# Mutating a nanobody against a mannose-specific IIB component

The target is the mannose-specific IIB component of the PTS system from Lactobacillus.

Target sequence: MKILLTSHGHLAQGIASGFEFIAGKSDHIMTLELDERGIGSYRNRLQELLDGETESVLILADLKGGTPYNESFKYYLTHTEKTRVVSGLNLPMLLELVPPII

Starting nanobody sequence: QVQLQESGGGLVQAGGSLRLSCAASRSDVVIIILNWYRQPPGMQRELVATIEVGGDTDYADSVKGRFTISRDRARNTVYLQMNSLKPEDTGVYYCNAPLLDRLEFKLGDYWGQGTQVTVSS

Co-folded model of the target and the binder:
Amino acid sequence: MKILLTSHGHLAQGIASGFEFIAGKSDHIMTLELDERGIGSYRNRLQELLDGETESVLILADLKGGTPYNESFKYYLTHTEKTRVVSGLNLPMLLELVPPII
Amino acid sequence: QVQLQESGGGLVQAGGSLRLSCAASRSDVVIIILNWYRQPPGMQRELVATIEVGGDTDYADSVKGRFTISRDRARNTVYLQMNSLKPEDTGVYYCNAPLLDRLEFKLGDYWGQGTQVTVSS
Repeated sequence: MKILLTSHGHLAQGIASGFEFIAGKSDHIMTLELDERGIGSYRNRLQELLDGETESVLILADLKGGTPYNESFKYYLTHTEKTRVVSGLNLPMLLELVPPII
Repeated sequence: QVQLQESGGGLVQAGGSLRLSCAASRSDVVIIILNWYRQPPGMQRELVATIEVGGDTDYADSVKGRFTISRDRARNTVYLQMNSLKPEDTGVYYCNAPLLDRLEFKLGDYWGQGTQVTVSS
């Protein structure tokens, strides 16, 4: 499976960078960030990313009720076999979830 | 192979308290989302409380302020603290979770077998 880190601004990339510094690079981790292009751009990029993924995806959003969480949850409601969504993205959470690299 | 196991149910008088536990059978699984459901006698199962791996919680309106869901990471266990119990809280309580298997790196969806809660007036 894959893990998608999604956030307002660069938080997702920052957490991915911190994870890679501590635990090494992982092929399981993807990022998607809401930026100045707004909700419509985010929604299209999210759908393209998830539709292109053949494995199941655990989506870690920064804030419950924010755009990354809400758009991910909308996708989940029509793809309940493929995705799960949680909020409160942080580095300890990612370290708990991702298996160590050999 | 992986199982969820509820415990802590029983008989209690109205106004009393119980603490339910839901434990995963393996230490190498992570509880992603844990839901507590209840099935009152002769009624459909209803969602009571939810906790996410990130700590976020949600409650049914009928239990807000009386019930508290919490997670013990070290014990791989989720608790439901039920205070100010009413006869209407009587039912079979089930835990349900998507679990992440860290060895196979896969999600699975699991149900416990249920624990009876009876609140006498």

All structures and changes in binding described here are computed, not measured.

## CDR1 beside the target's Glu96 and Leu97

In round 1, the binder mutation Val30Ile leaves the predicted hold on the target about as it was. Valine at this CDR1 position rests against the target's helical residues Glu96 and Leu97, and isoleucine, one carbon larger, reaches no new partner. Elsewhere, the binder's framework Arg71 loses its salt bridge to target Glu96. The starting design remains the best design so far.

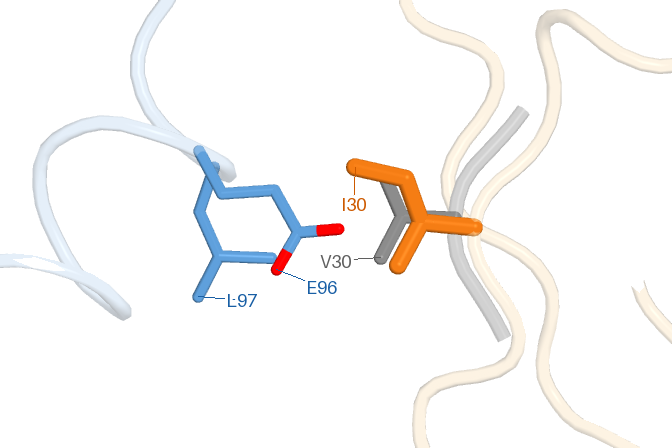
Val30Ile beside target Glu96 and Leu97, with the old side chain in gray, the new one in orange and the target's residues in blue. These views use one predicted model apiece and draw its polar contacts as dashes; a bond that most other predictions lack is treated as absent in the text.

## CDR3 at the target's N-terminus and CDR2 near its Met93

Applied in round 2, Phe105Val is predicted to be highly detrimental to binding. In CDR3, Phe105 nestles among the target's Met1, Ile3, His28 and Pro99, and its backbone hydrogen-bonds to that of Met1. Valine retains only the contact with Pro99, and binder Leu107 also loses touch with target Arg84. A small branched side chain probably cannot span this largely nonpolar pocket, and Phe105 stays.

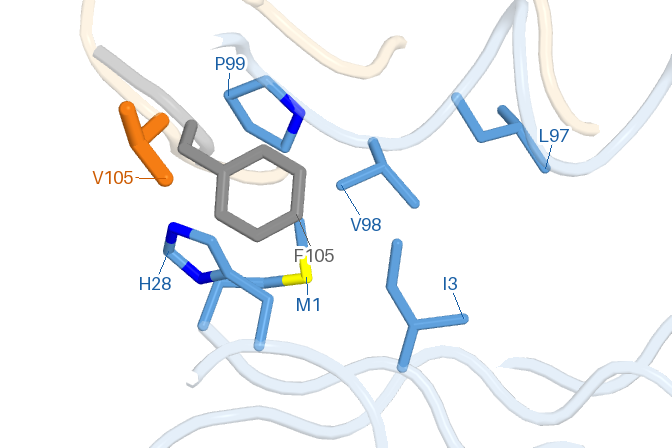
Phe105Val among target Met1, Ile3, His28 and Pro99.

In the Phe105Ile variant of round 3, predicted recognition of the target is far poorer than in the best design so far. Isoleucine touches the target's Met1 and His28 but gives up Ile3, Pro99 and the backbone hydrogen bond. Hydrophobic character alone seems insufficient here, and the mutation is dropped.

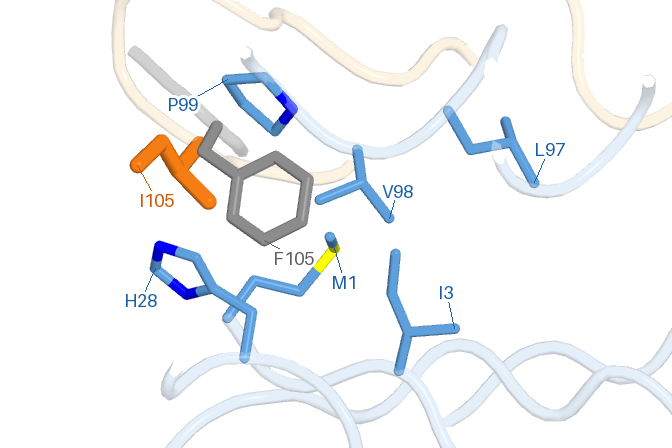
Phe105Ile with target Met1, Ile3, His28 and Pro99.

Round 4 tries Val53Tyr, which leaves the modelled grip essentially unchanged. This CDR2 valine contacts the target's Val86 and Met93. Tyrosine keeps Met93, leaves Val86 and reaches target Glu96, to which it hydrogen-bonds. Binder Glu52 gains a salt bridge to target Lys64 and a hydrogen bond to target Tyr69, but salt bridges disappear from binder Asp56 to Lys64 and from binder Arg71 and Arg73 to Glu96. The gains and losses plausibly cancel, and Val53 stays.

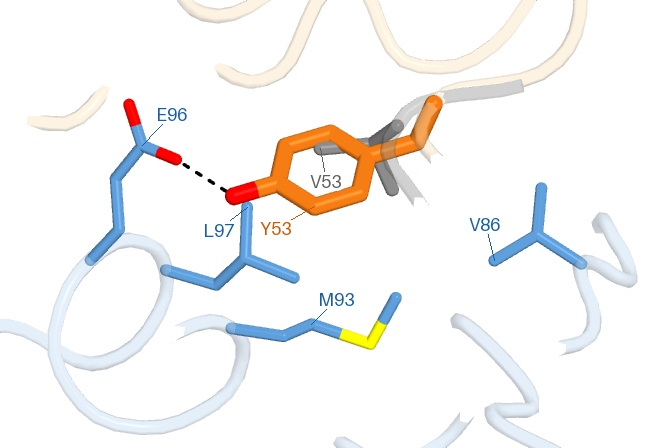
Val53Tyr near target Val86, Met93 and Glu96.

Phe105Leu, in round 5, is expected to harm binding. Of the contacts made by phenylalanine, leucine preserves only target His28, and the backbone hydrogen bond to target Met1 is gone. The penalty is smaller than with valine or isoleucine, a difference the contacts do not explain. Together these rejected aliphatic residues suggest that the pocket prefers a broad, flat ring.

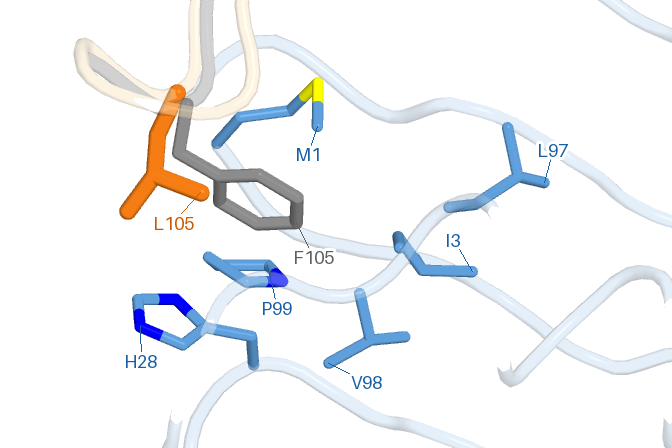
Phe105Leu alongside target Met1, Ile3, His28 and Pro99.

With Phe105Trp in round 6, computed recognition improves over the best design so far. Tryptophan keeps all of phenylalanine's contacts, extends to target Val98, and adds hydrogen bonds to the target's His28 and Met1 backbone. Its indole offers both a wider surface and an NH donor, either of which may help. Phe105Trp is carried forward.

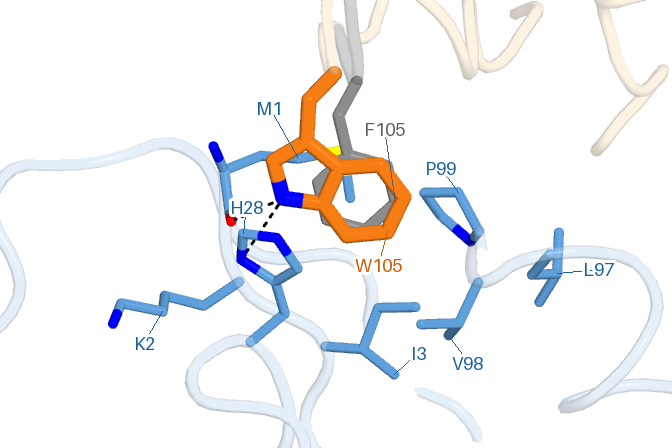
Phe105Trp amid target Met1, Ile3, His28, Val98 and Pro99.

## CDR3 and CDR1 along the target's helix and strand

Round 7 introduces Arg102Phe, and the predicted hold becomes much looser. Arg102, in CDR3, hydrogen-bonds to the backbone of target Glu96 near the end of a helix. Phenylalanine exchanges that bond for nonpolar contact with target Pro99. Exposed carbonyls at a helix end generally suit a positively charged donor, which may be why the exchange is costly. Arg102 is kept.

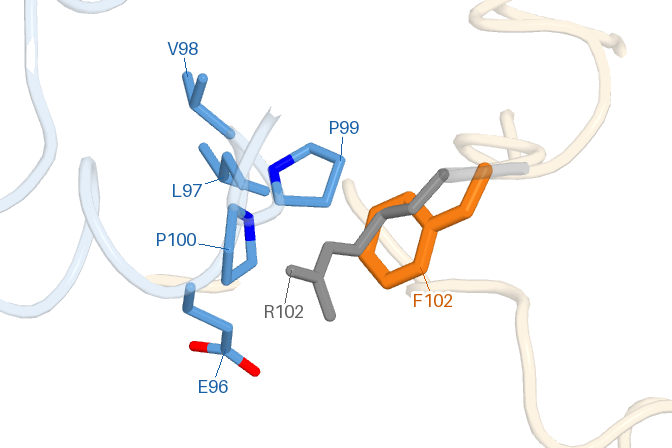
Arg102Phe by the target stretch from Glu96 to Pro100.

In round 8, Val30Lys is predicted to be detrimental to binding. Like valine, lysine lies against the target's Glu96 and Leu97, but it forms no salt bridge with the glutamate. Contacts even appear elsewhere, from binder Ile32 and Arg102 to target Leu97 and from binder Asp56 to target Lys64. The contacts therefore do not account for the decline, although partly burying an unpaired charge could. Val30 remains.

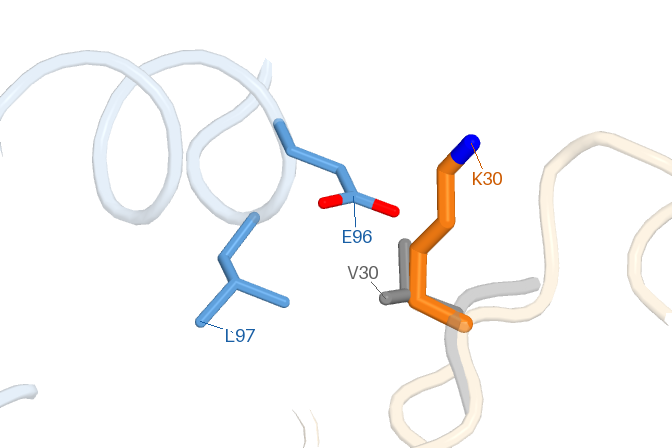
Val30Lys next to target Glu96 and Leu97.

The Ile33Phe variant of round 9 is modelled to recognize the target far less well than the best design so far. Ile33, in CDR1, sits against Val86 on a target strand, whereas phenylalanine meets target Arg84 instead. The ring apparently cannot reproduce the close fit between the aliphatic side chains, and it is not adopted.

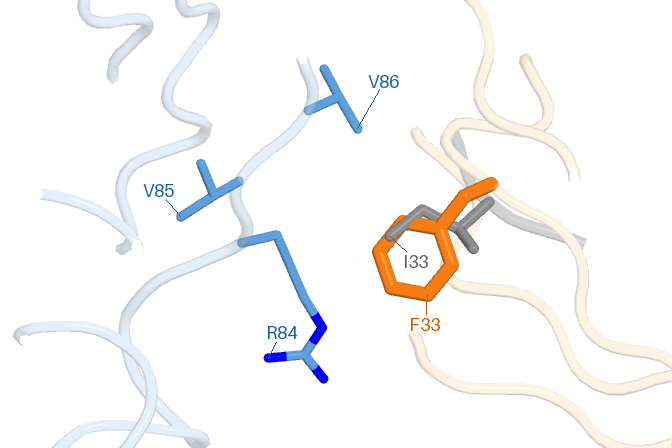
Ile33Phe over target Arg84, Val85 and Val86.

Arg102Tyr, in round 10, greatly loosens the computed hold. Tyrosine preserves a hydrogen bond to the backbone of target Glu96 and adds contact with the target's Leu97 and Pro99, so the contacts alone give no reason for the loss. Since both aromatic replacements fare badly, arginine's charge or flexibility may matter beyond the hydrogen bond itself. Arg102 stays.

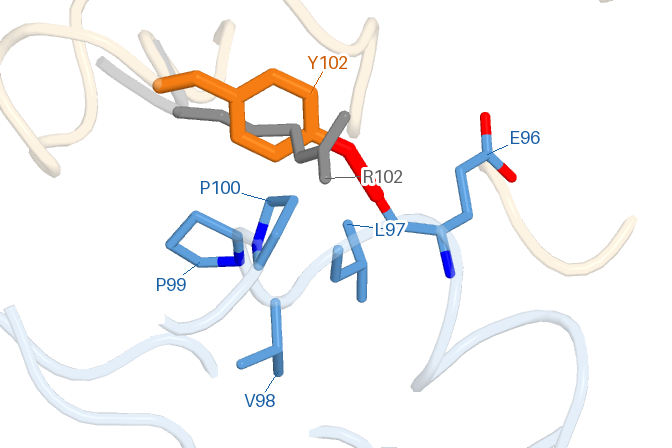
Arg102Tyr with target Glu96, Leu97 and Pro99.

Applied in round 11, Ile33Trp is expected to weaken binding. Tryptophan keeps target Val86 and also touches target Arg84, but binder Trp105 loses its main-chain hydrogen bond with target Met1. Retaining Val86 may explain why it costs less than phenylalanine, while its bulk may disturb the seating of CDR3. The mutation is discarded.

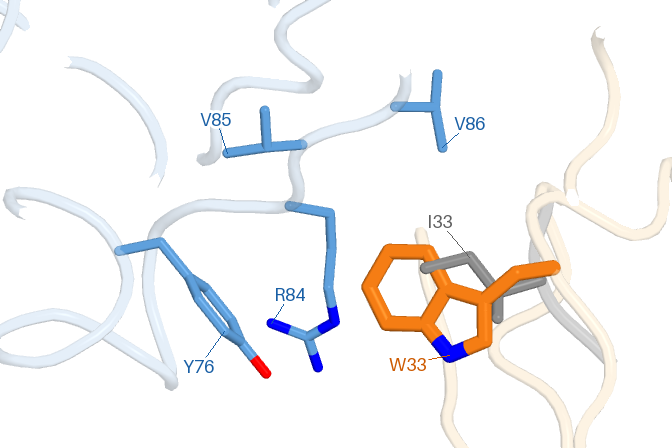
Ile33Trp near target Tyr76, Arg84 and Val86.

## The target's N-terminal pocket and Val86

In the Trp105Tyr variant of round 12, predicted recognition is poorer than in the best design so far. Tyrosine touches the same pocket residues and keeps the main-chain pairing with target Met1. It loses tryptophan's additional hydrogen bonds to the target's Met1 backbone and His28, bonding instead to the backbone of target Leu97. The smaller ring with its hydroxyl seems a less suitable match, so Trp105 is retained.

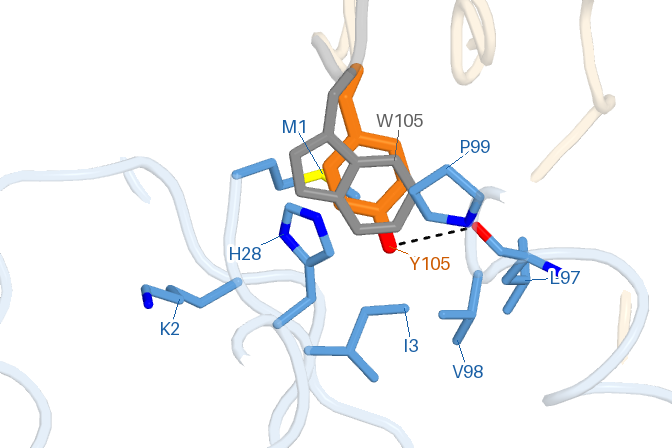
Trp105Tyr among target Met1, Ile3, His28, Leu97 and Pro99.

Round 13 makes Ile33Val, which leaves the modelled hold looser. The shorter side chain only grazes target Val86, and binder Trp105 again loses its main-chain bond to target Met1. With both larger and smaller residues falling short, position 33 appears to need something close to isoleucine's size and shape. Ile33 stays.

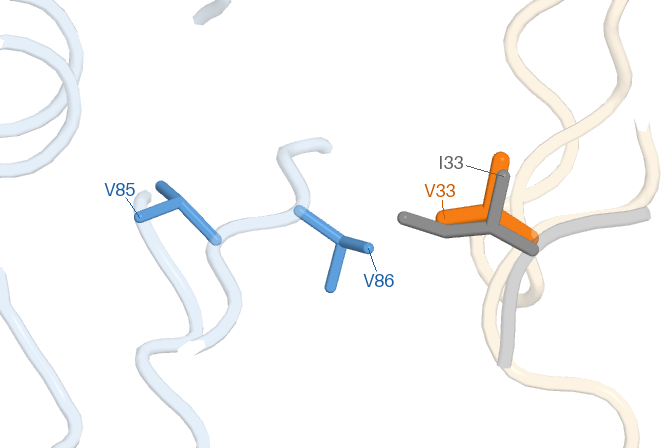
Ile33Val beside target Val85 and Val86.

## CDR2 around the target's Lys64, Ser87 and Met93

Glu52Leu, in round 14, is predicted to be strongly detrimental. Glu52 leans on target Val86 and hydrogen-bonds to the backbone of target Ser87, and leucine keeps only the Val86 contact. Binder Asp56 picks up a hydrogen bond to Ser87 but loses its salt bridge to target Lys64. The glutamate probably anchors a polar network that a hydrocarbon side chain cannot support, and it is kept.

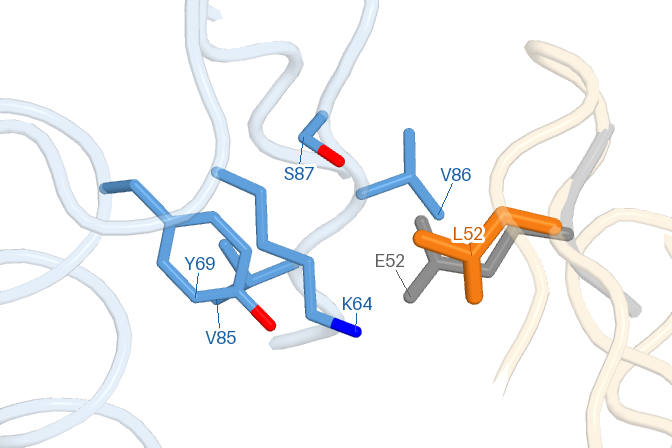
Glu52Leu with target Lys64, Tyr69, Val86 and Ser87.

With Val53Trp in round 15, computed recognition is far poorer than in the best design so far. Tryptophan maintains contact with target Met93 and reaches target Glu96, but binder Val30 and Arg71 both lose their interactions with that glutamate. Binder Glu52 leaves target Val86 while gaining a hydrogen bond to target Tyr69, and binder Asp56 gains contact with target Lys64. Both aromatics tried here seem to displace other partners of Glu96, though the smaller tyrosine offers it a hydrogen bond in return. Val53 remains.

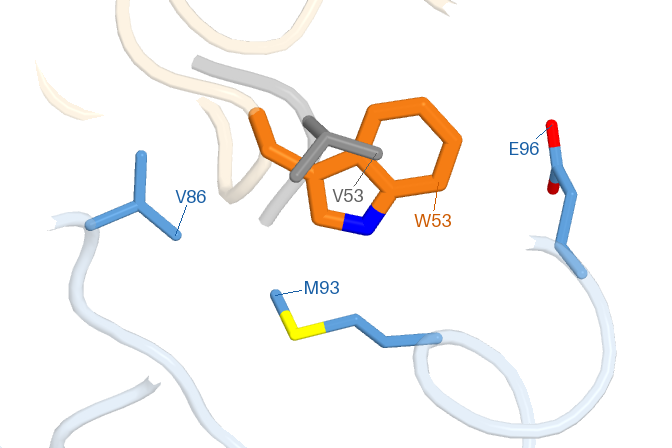
Val53Trp alongside target Val86, Met93 and Glu96.

In round 16, Asp56Tyr tightens the predicted hold on the target. Aspartate forms a salt bridge with Lys64 in a target loop, whereas tyrosine lies against that lysine. An exposed salt bridge often contributes little because water competes for both charges, so covering the lysine's long hydrocarbon stem with a ring may be worth more. Asp56Tyr is carried forward with Phe105Trp.

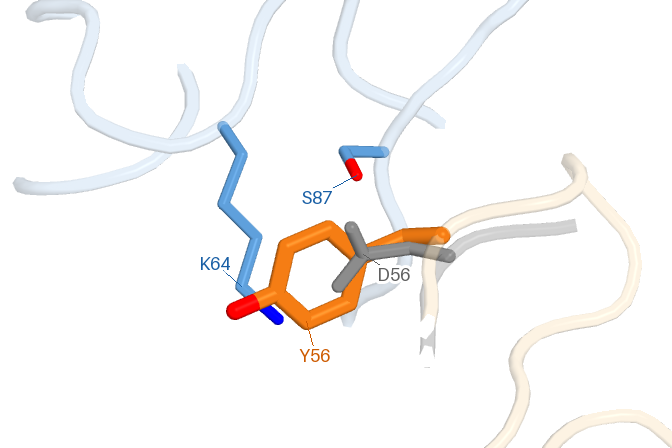
Asp56Tyr near target Lys64 and Ser87.

## CDR3 between the target's Met1 and Arg84

Applied in round 17, Leu107Asn is expected to be very damaging to binding. Leu107 contacts the target's Met1 and Arg84, while asparagine finds no lasting partner. The effect spreads: binder Leu100 leaves the target's Met1 and Leu97, and binder Trp105 loses a hydrogen bond to the Met1 backbone. New contacts from binder Ile32, Leu99 and Trp105 to target Leu97, Arg84 and Ser56, respectively, do not compensate. Leu107 probably supports a hydrophobic cluster that positions CDR3, and it stays.

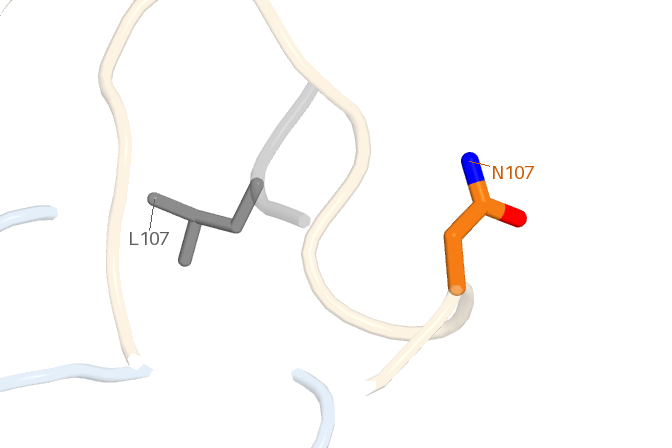
Leu107Asn with the old binder laid onto the new pose, where no target residue is near enough to be drawn.

In the Pro98Leu variant of round 18, predicted recognition is improved over the best design so far. Both proline and leucine touch target Arg84, but binder Leu107 now shifts from Arg84 to target Leu58. Leucine may fill the space better, or removing proline's backbone constraint may let the loop settle into this nonpolar pairing. Pro98Leu is carried forward.

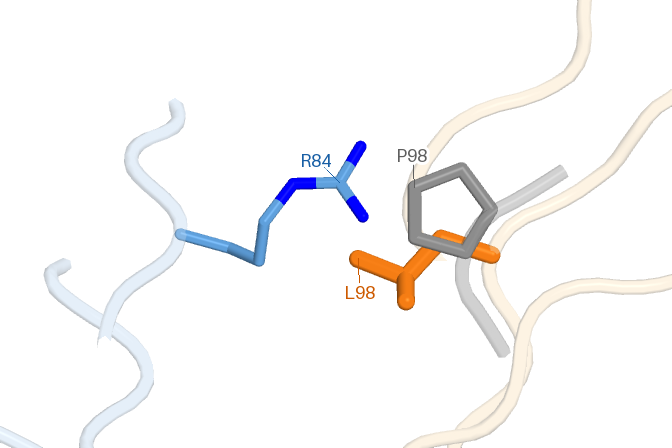
Pro98Leu beside target Arg84.

Round 19 tries Trp105Phe, which leaves the computed hold about as it was. Phenylalanine still contacts the target's Met1, Ile3, His28 and Pro99, but loses Leu97, Val98 and the hydrogen bonds to His28 and the Met1 backbone. The contacts do not explain why tryptophan's advantage from round 6 no longer shows, though its value may depend on the mutations added since. Trp105 is retained.

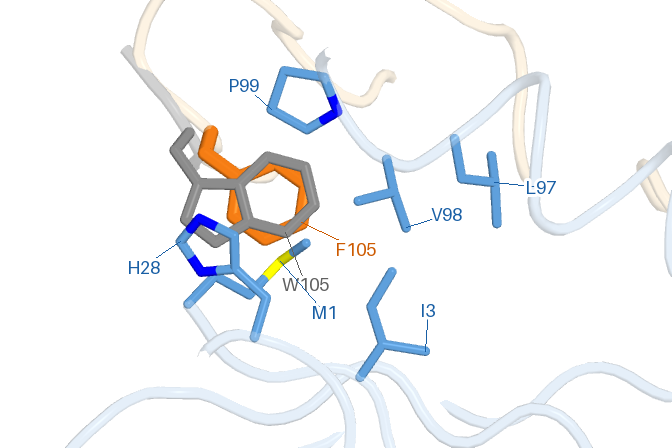
Trp105Phe amid target Met1, Ile3, His28, Leu97, Val98 and Pro99.

## The whole interface

The best design overall carries Asp56Tyr/Pro98Leu/Phe105Trp. It is predicted to bind far better than the starting nanobody, and its interface is modelled with confidence.

Final nanobody sequence: QVQLQESGGGLVQAGGSLRLSCAASRSDVVIIILNWYRQPPGMQRELVATIEVGGYTDYADSVKGRFTISRDRARNTVYLQMNSLKPEDTGVYYCNALLLDRLEWKLGDYWGQGTQVTVSS

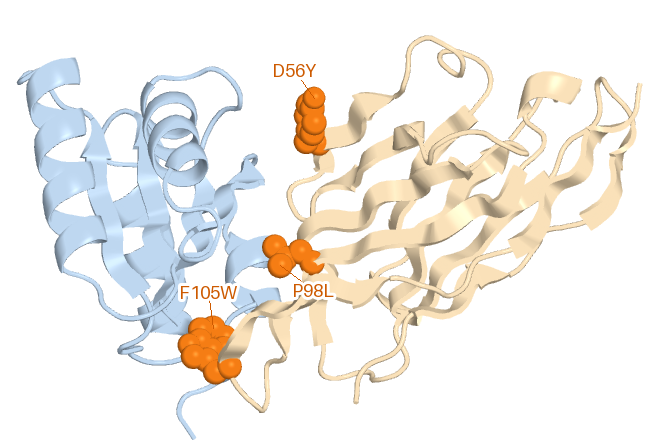
The final complex, with the target in pale blue, the binder in pale orange and the side chains of Asp56Tyr/Pro98Leu/Phe105Trp as orange spheres.

The predictions favor a binder whose CDR3 covers the target's N-terminal region with nonpolar side chains. Binder position 105 does best with tryptophan or phenylalanine in the pocket formed by target Met1, Ile3, His28 and Pro99. Leucines at binder positions 98 and 107 extend that cover over the target's Arg84 and Leu58. In CDR1, isoleucine at position 33 gives the best fit tried against target Val86.

Around this core, the predictions favor binder Glu52 at the backbone of target Ser87, binder Arg102 at the backbone of target Glu96, and tyrosine over aspartate at binder position 56, against target Lys64. Valine suffices at binder positions 30 and 53, where isoleucine and tyrosine, respectively, are tolerated.

The binder choices they disfavor are aliphatic residues at 105 or tyrosine in place of its tryptophan, aromatics at 102, a larger or smaller residue at 33, lysine at 30, tryptophan at 53, leucine at the polar position 52, and asparagine at the nonpolar position 107.